Researcher: How does a small helical protein grip a surface where exposed aromatic rings and alanines lie among charged side chains? It has to cover the nonpolar patch while leaving the charges water or a partner. Our target is a response regulator receiver protein from Aureimonas sp. AU4, and the binder is a 63-residue minibinder.

Target sequence: MTTNDVLKNAADSPIAGKRVLIAEDDFYIAADLAYAFEREGAVVVGPLSTLAEGVAAASSGNPLDGAVLDINLFGERTYPLVDMLRERGVPCVLATGYGRSAIPILYQHIPHHQKPFDSQAVIASLFG

Starting binder: SALERQIEGYEKARAKFEEKIEELREQAGGNPDPDELAELTREPRERVAYAERKIAELEAELQ

A model of the two together, with the target as the first chain:
Amino acid sequence: MTTNDVLKNAADSPIAGKRVLIAEDDFYIAADLAYAFEREGAVVVGPLSTLAEGVAAASSGNPLDGAVLDINLFGERTYPLVDMLRERGVPCVLATGYGRSAIPILYQHIPHHQKPFDSQAVIASLFG
Amino acid sequence: SALERQIEGYEKARAKFEEKIEELREQAGGNPDPDELAELTREPRERVAYAERKIAELEAELQ
């Protein structure tokens, strides 16, 4: 297998080179999301498992092209993080165990994926 | 630290994917076609390899 074949496939992906923050406290889900994004050529920031880590990443000034956020990280709601990212113009999607009715009306416009979800569907809703 | 937490996360994920591989081998029975077994376990094996690569990368950053 030549290096050219791998690079050509990654360069054709709409998310190649995109920097994506993943905030998820379930290690199995976080690893599967990270794998799916990286396989498509994205650069994963994280996965981060706490609100504090997410806030630090969002406030660092480093570029972000998208974010995949659980709404609860070890008992803390992530809506402050959502607010920070949206103020920066960073597209967000919610990937969470909570149903749509548990999401406050202010945030219901954000694409929502209830667990269990397909990681490819998450990618498509963020960039596709 | 965030790096140590990420390493721990990938270690747990690897263990879970390894459990999935073993579950699939058991479902295949005592004498599976090797090519069919390889395809059946391909996705979780790729996840194990990915997790191992990430752990090595993150451990190097700690050094």

Modeller: All structures and binding outcomes here come from computation, not measurement. The site centres on a helical stretch of the target carrying Phe27, Tyr28, Ala31, Asp32, Ala34, Tyr35, Glu38 and Arg39. It extends to Gly46 and Pro47 in a loop, and on to Glu53. The binder faces it with helices 1 and 2.

Researcher: What does Lys16→Val do in the binder's first helix?

Modeller: It gives a predicted gain over the start and is kept. Lysine lies against the target's Tyr28, whereas valine touches both Phe27 and Tyr28, and helix 2 picks up contacts too. A compact nonpolar side chain probably suits these rings better.

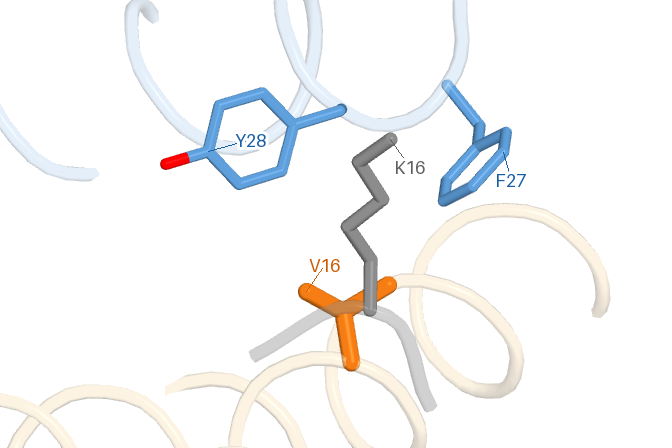
Lys16→Val beside target Phe27 and Tyr28, with the old side chain gray, the new one orange and target residues blue. These views use one predicted model apiece and draw its polar contacts as dashes; only those that persist from model to model count as bonds in the text.

Researcher: And Arg47→Gln, in helix 2?

Modeller: That scores far below the best design so far, so arginine stays. Both residues rest on the target's Tyr35, but the salt bridge to its Asp32 becomes a hydrogen bond. Losing the charge pair may be the cost in this design.

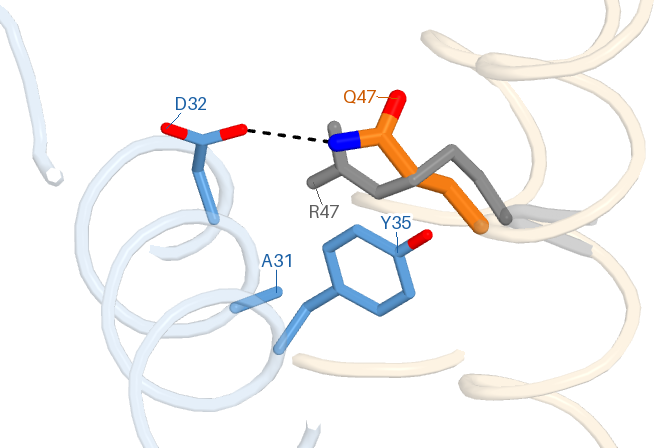
Arg47→Gln with target Ala31, Asp32 and Tyr35.

Researcher: How does Ala13→Val fare in helix 1?

Modeller: It is a poorer predicted binder and is dropped. Alanine only grazes the target's Phe27 and Ala31. Valine presses on Phe27 and Tyr28, but binder Lys12 and Val16 lose Phe27, and binder Tyr10 trades Ala31 for Phe27. The added bulk seems to disturb its neighbours.

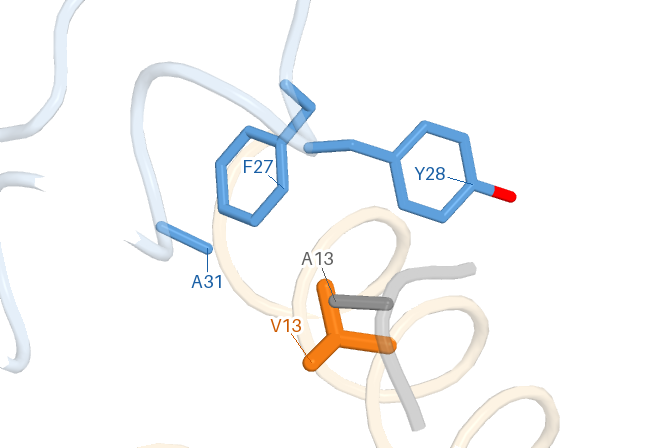
Ala13→Val with target Phe27, Tyr28 and Ala31.

Researcher: What about Tyr50→Phe, in helix 2?

Modeller: This design is superior by the score and becomes the best so far. Removing the hydroxyl gives up hydrogen bonds to the target's Glu38 and Ala34 backbone, while the ring still covers Ala34, Tyr35 and Glu38. The ring appears to be what matters, though the contacts don't explain the gain itself.

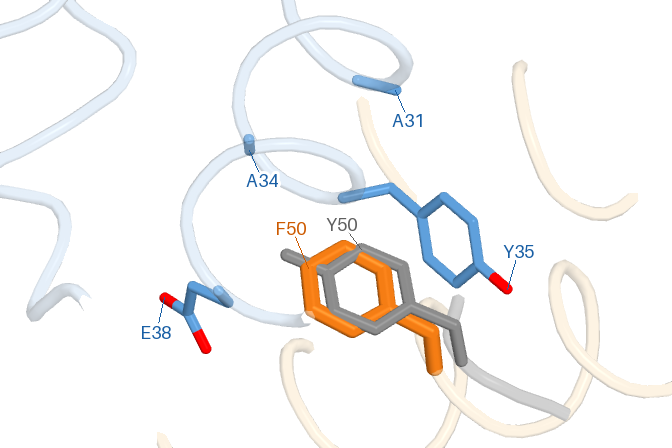
Tyr50→Phe with target Ala31, Ala34, Tyr35 and Glu38.

Researcher: What comes of Arg5→Lys, early in helix 1?

Modeller: A large predicted loss, so it is set aside. Arginine forms a salt bridge with the target's Glu53. The shorter lysine hardly reaches that residue here, and binder Ala2 loses touch with it too, suggesting that this end of the helix loses an anchor.

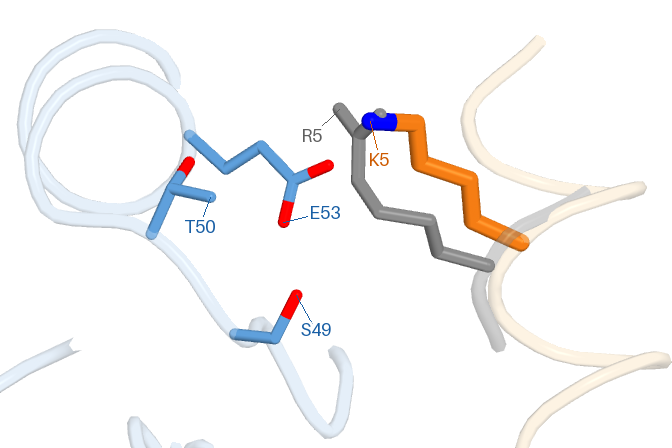
Arg5→Lys with target Ser49, Thr50 and Glu53.

Researcher: And Ala2→His, a turn away?

Modeller: It is far inferior by the score, and alanine remains. Either side chain sits against the target's Glu53, and the only other difference is added packing of binder Glu46 on target Tyr35. These contacts leave the loss unexplained.

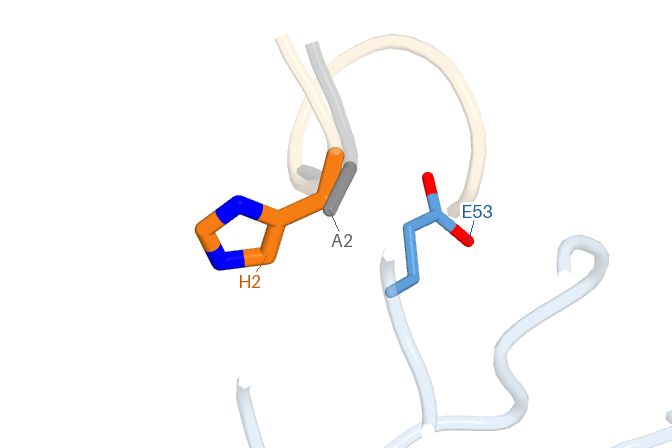
Ala2→His with target Glu53.

Researcher: What happens with Phe17→Trp, in helix 1?

Modeller: The design is a better predicted binder, and tryptophan carries forward. Phenylalanine contacts the target's Tyr28. The larger indole keeps that contact, adds a hydrogen bond to Tyr28 and reaches Ala31. Its broad face and polar NH plausibly both help.

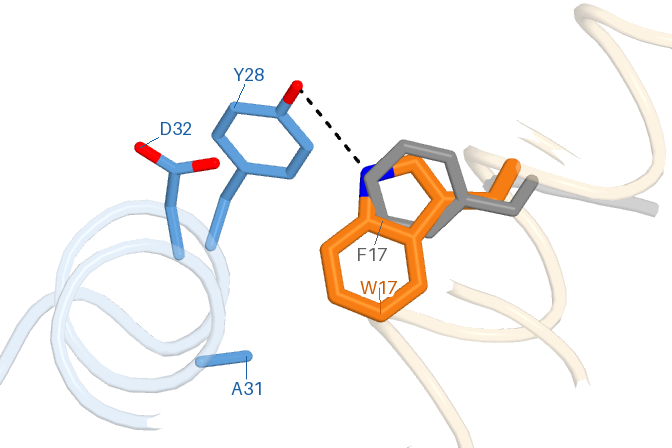
Phe17→Trp with target Tyr28, Ala31 and Asp32.

Researcher: How about the charge reversal Glu46→Lys, in helix 2?

Modeller: It scores about level with the best design so far, which keeps glutamate. A hydrogen bond to the target's Tyr35 gives way to a glancing contact, so that bond seems to contribute little.

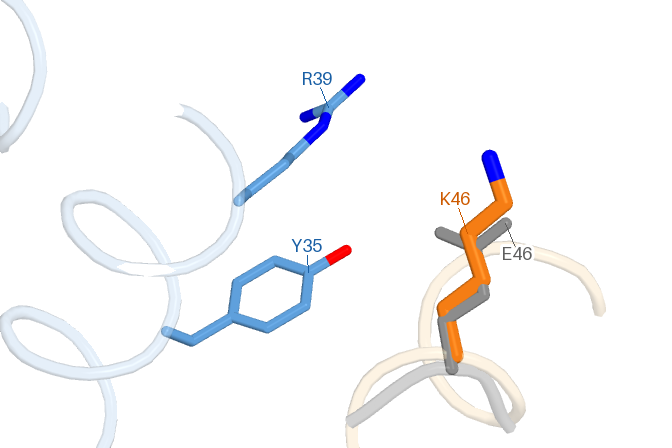
Glu46→Lys with target Tyr35 and Arg39.

Researcher: What does Gly9→Val + Pro32→Ala + Pro44→Asn + Arg47→Gln give?

Modeller: A predicted gain, and all four are kept. In helix 1, Gly9 scarcely meets the target's Phe27, while valine nestles against Phe27 and Ala31. Binder Lys20 also gains a hydrogen bond to target Tyr28. Binder positions 32, in a loop, and 44, in helix 2, make no steady target contact before or after, although replacing a proline can favor a helix.

Gln47 keeps the contact with target Tyr35 but lacks the salt bridge to Asp32. That mutation alone is a large predicted loss in the earlier design, so the others may offset its cost or change its surroundings. No single mutation can take the credit.

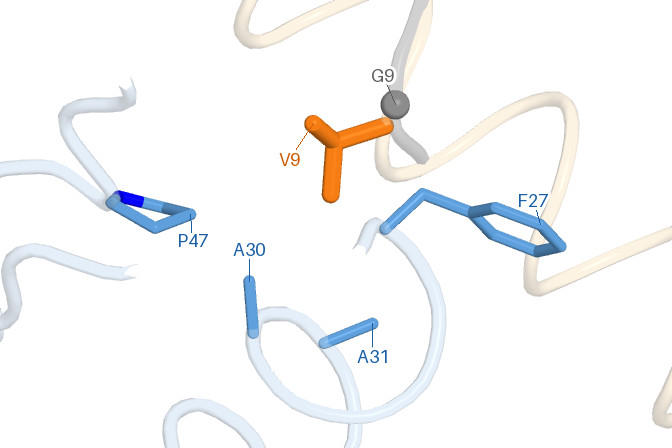
Gly9→Val with target Phe27, Ala30, Ala31 and Pro47.

Researcher: How does Ala13→Val do in this background?

Modeller: It scores far below the best design so far and is discarded. In place of alanine's light touch, valine bears on the target's Phe27, Tyr28 and Ala31. Meanwhile binder Val9 loses Ala31, Tyr10 loses Ala34, and Lys20 loses its bond to Tyr28. In both backgrounds, then, valine appears to crowd out the contacts around it.

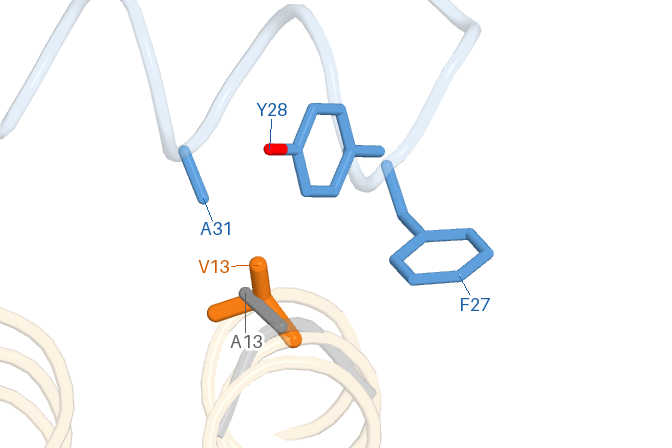
Ala13→Val with target Phe27, Tyr28 and Ala31.

Researcher: And Tyr10→Ile, in the same helix?

Modeller: That is a far poorer predicted binder, so tyrosine stays. Its ring spans the target's Ala31, Ala34 and Pro47, linking helix to loop. A shorter, branched side chain may be unable to do that, but the variant's placement is too uncertain to assign contacts.

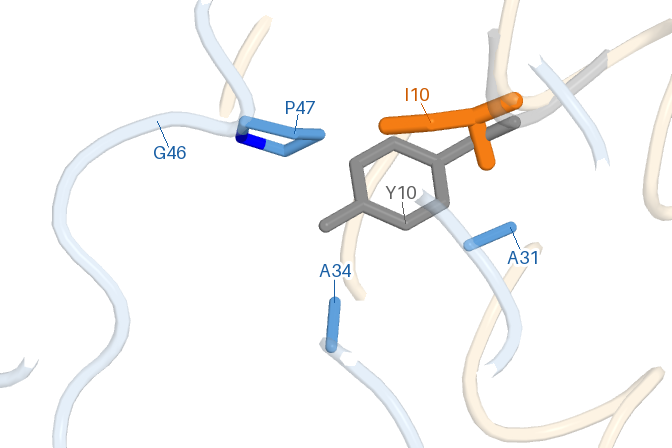
Tyr10→Ile laid onto the earlier design's pose, with target Ala31, Ala34, Gly46 and Pro47.

Researcher: What about Arg5→Gln + Lys12→Tyr + Glu43→Leu + Glu46→Met, across both helices?

Modeller: The predicted loss is large, and none is retained. Beforehand, Arg5 pairs with target Glu53, Lys12 lies on target Phe27, Glu43 skims target Tyr35 and Glu46 hydrogen-bonds to it. Afterwards no reliable binding arrangement emerges. Glutamine cannot form the salt bridge, but the four effects cannot be separated.

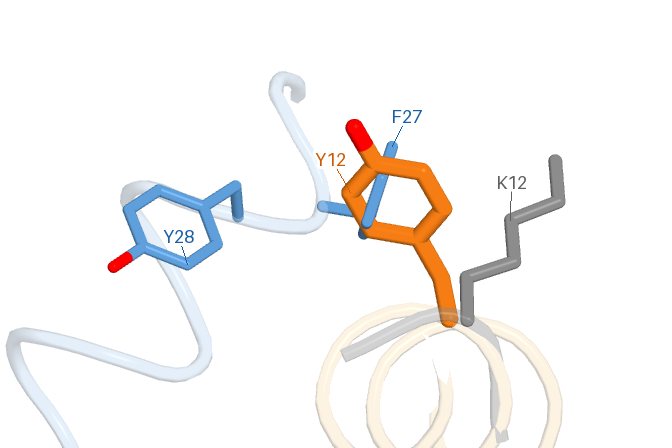
Lys12→Tyr laid onto the earlier design's pose, with target Phe27 and Tyr28.

Researcher: What does the reversion Phe50→Tyr do?

Modeller: The score is essentially unchanged, and phenylalanine stays. The hydrogen bonds to the target's Glu38 and Ala34 backbone return, with the same ring contacts. The hydroxyl thus brings no predicted advantage in either background, perhaps because its bonds only replace ones to water.

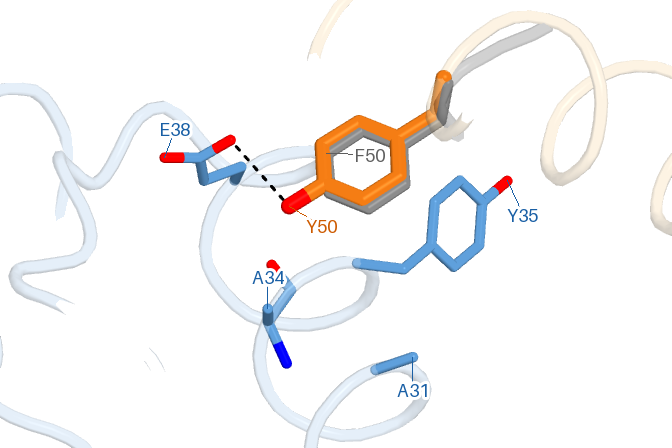
Phe50→Tyr with target Ala31, Ala34, Tyr35 and Glu38.

Researcher: And Arg5→Lys on the present design?

Modeller: It roughly ties with the best design so far, which retains arginine. Binder Ala2 again loses contact with the target's Glu53, but this time lysine holds the salt bridge. That suggests the bridge matters more than which residue supplies it.

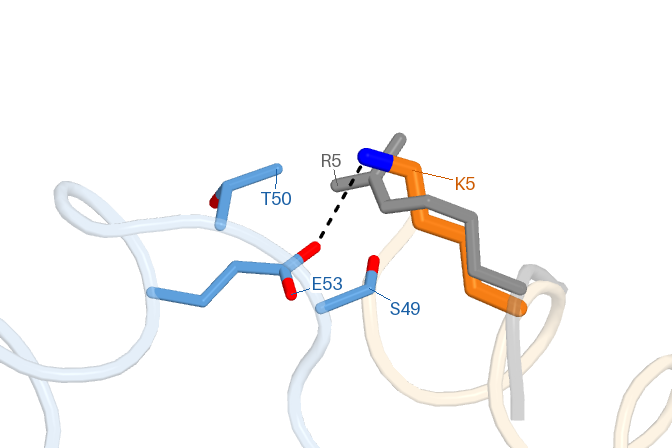
Arg5→Lys with target Ser49, Thr50 and Glu53.

Researcher: How does Phe50→Met fare?

Modeller: It is far inferior by the score and is not adopted. Of the ring's target partners, methionine keeps Tyr35 but gives up Ala34 and Glu38. Binder Tyr10 also loses target Ala31, while binder Glu43 and Glu46 settle against Tyr35. A flexible nonpolar chain seems a poor substitute for a flat ring here.

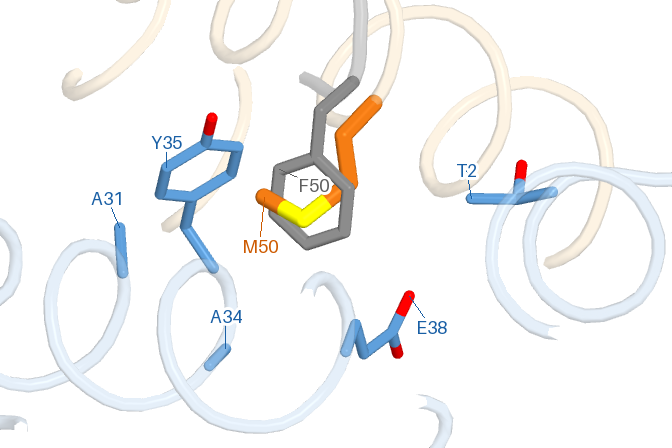
Phe50→Met with target Thr2, Ala31, Ala34, Tyr35 and Glu38.

Researcher: What comes of Tyr10→Leu + Glu46→Lys + Gln47→Lys + Phe50→Arg?

Modeller: A much poorer predicted binder, so the best design so far stands. The mutations remove both rings that meet the target's Ala34 and put positive charges at three positions that contact its Tyr35. The variant cannot be placed with confidence, so its contacts are unknown. The single mutations at 10 and 50 make the missing rings a likely cause.

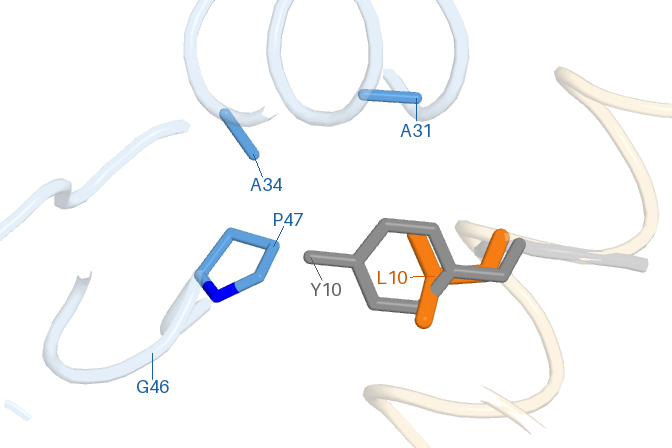
Tyr10→Leu laid onto the earlier design's pose, with target Ala31, Ala34, Gly46 and Pro47.

Researcher: Which design is best overall?

Modeller: The one carrying Gly9→Val + Lys16→Val + Phe17→Trp + Pro32→Ala + Pro44→Asn + Arg47→Gln + Tyr50→Phe. It scores far above the start, and its interface is predicted with confidence.

Final binder: SALERQIEVYEKARAVWEEKIEELREQAGGNADPDELAELTRENREQVAFAERKIAELEAELQ

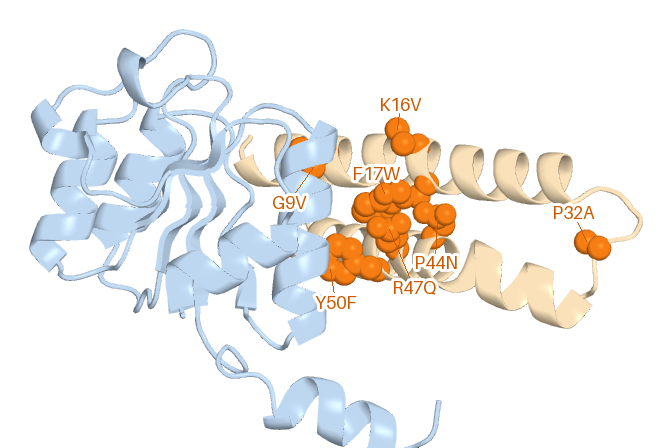
The final complex, with the target pale blue, the binder pale orange and side chains that differ from the start as orange spheres.

Researcher: So what does this target want from a binder?

Modeller: The predictions favor nonpolar cover for its exposed rings and alanines. That means binder Tyr10 across the target's Ala31, Ala34 and Pro47, Val16 against Phe27 and Tyr28, Trp17 over Tyr28 and Ala31, and an aromatic ring at 50 against Ala34, Tyr35 and Glu38. Binder Val9 fits this pattern, though its support comes only from a combined change. They also favor a positive residue at binder position 5 that reaches target Glu53.

Other polar contacts look more negotiable: binder position 46 tolerates lysine, and the salt bridge from 47 can go in one combination, though removing it alone is costly. The predictions argue against histidine at 2, against replacing the rings at 10 and 50 with nonaromatic chains, and against enlarging Ala13 to valine, which gains contacts of its own while its neighbours lose theirs.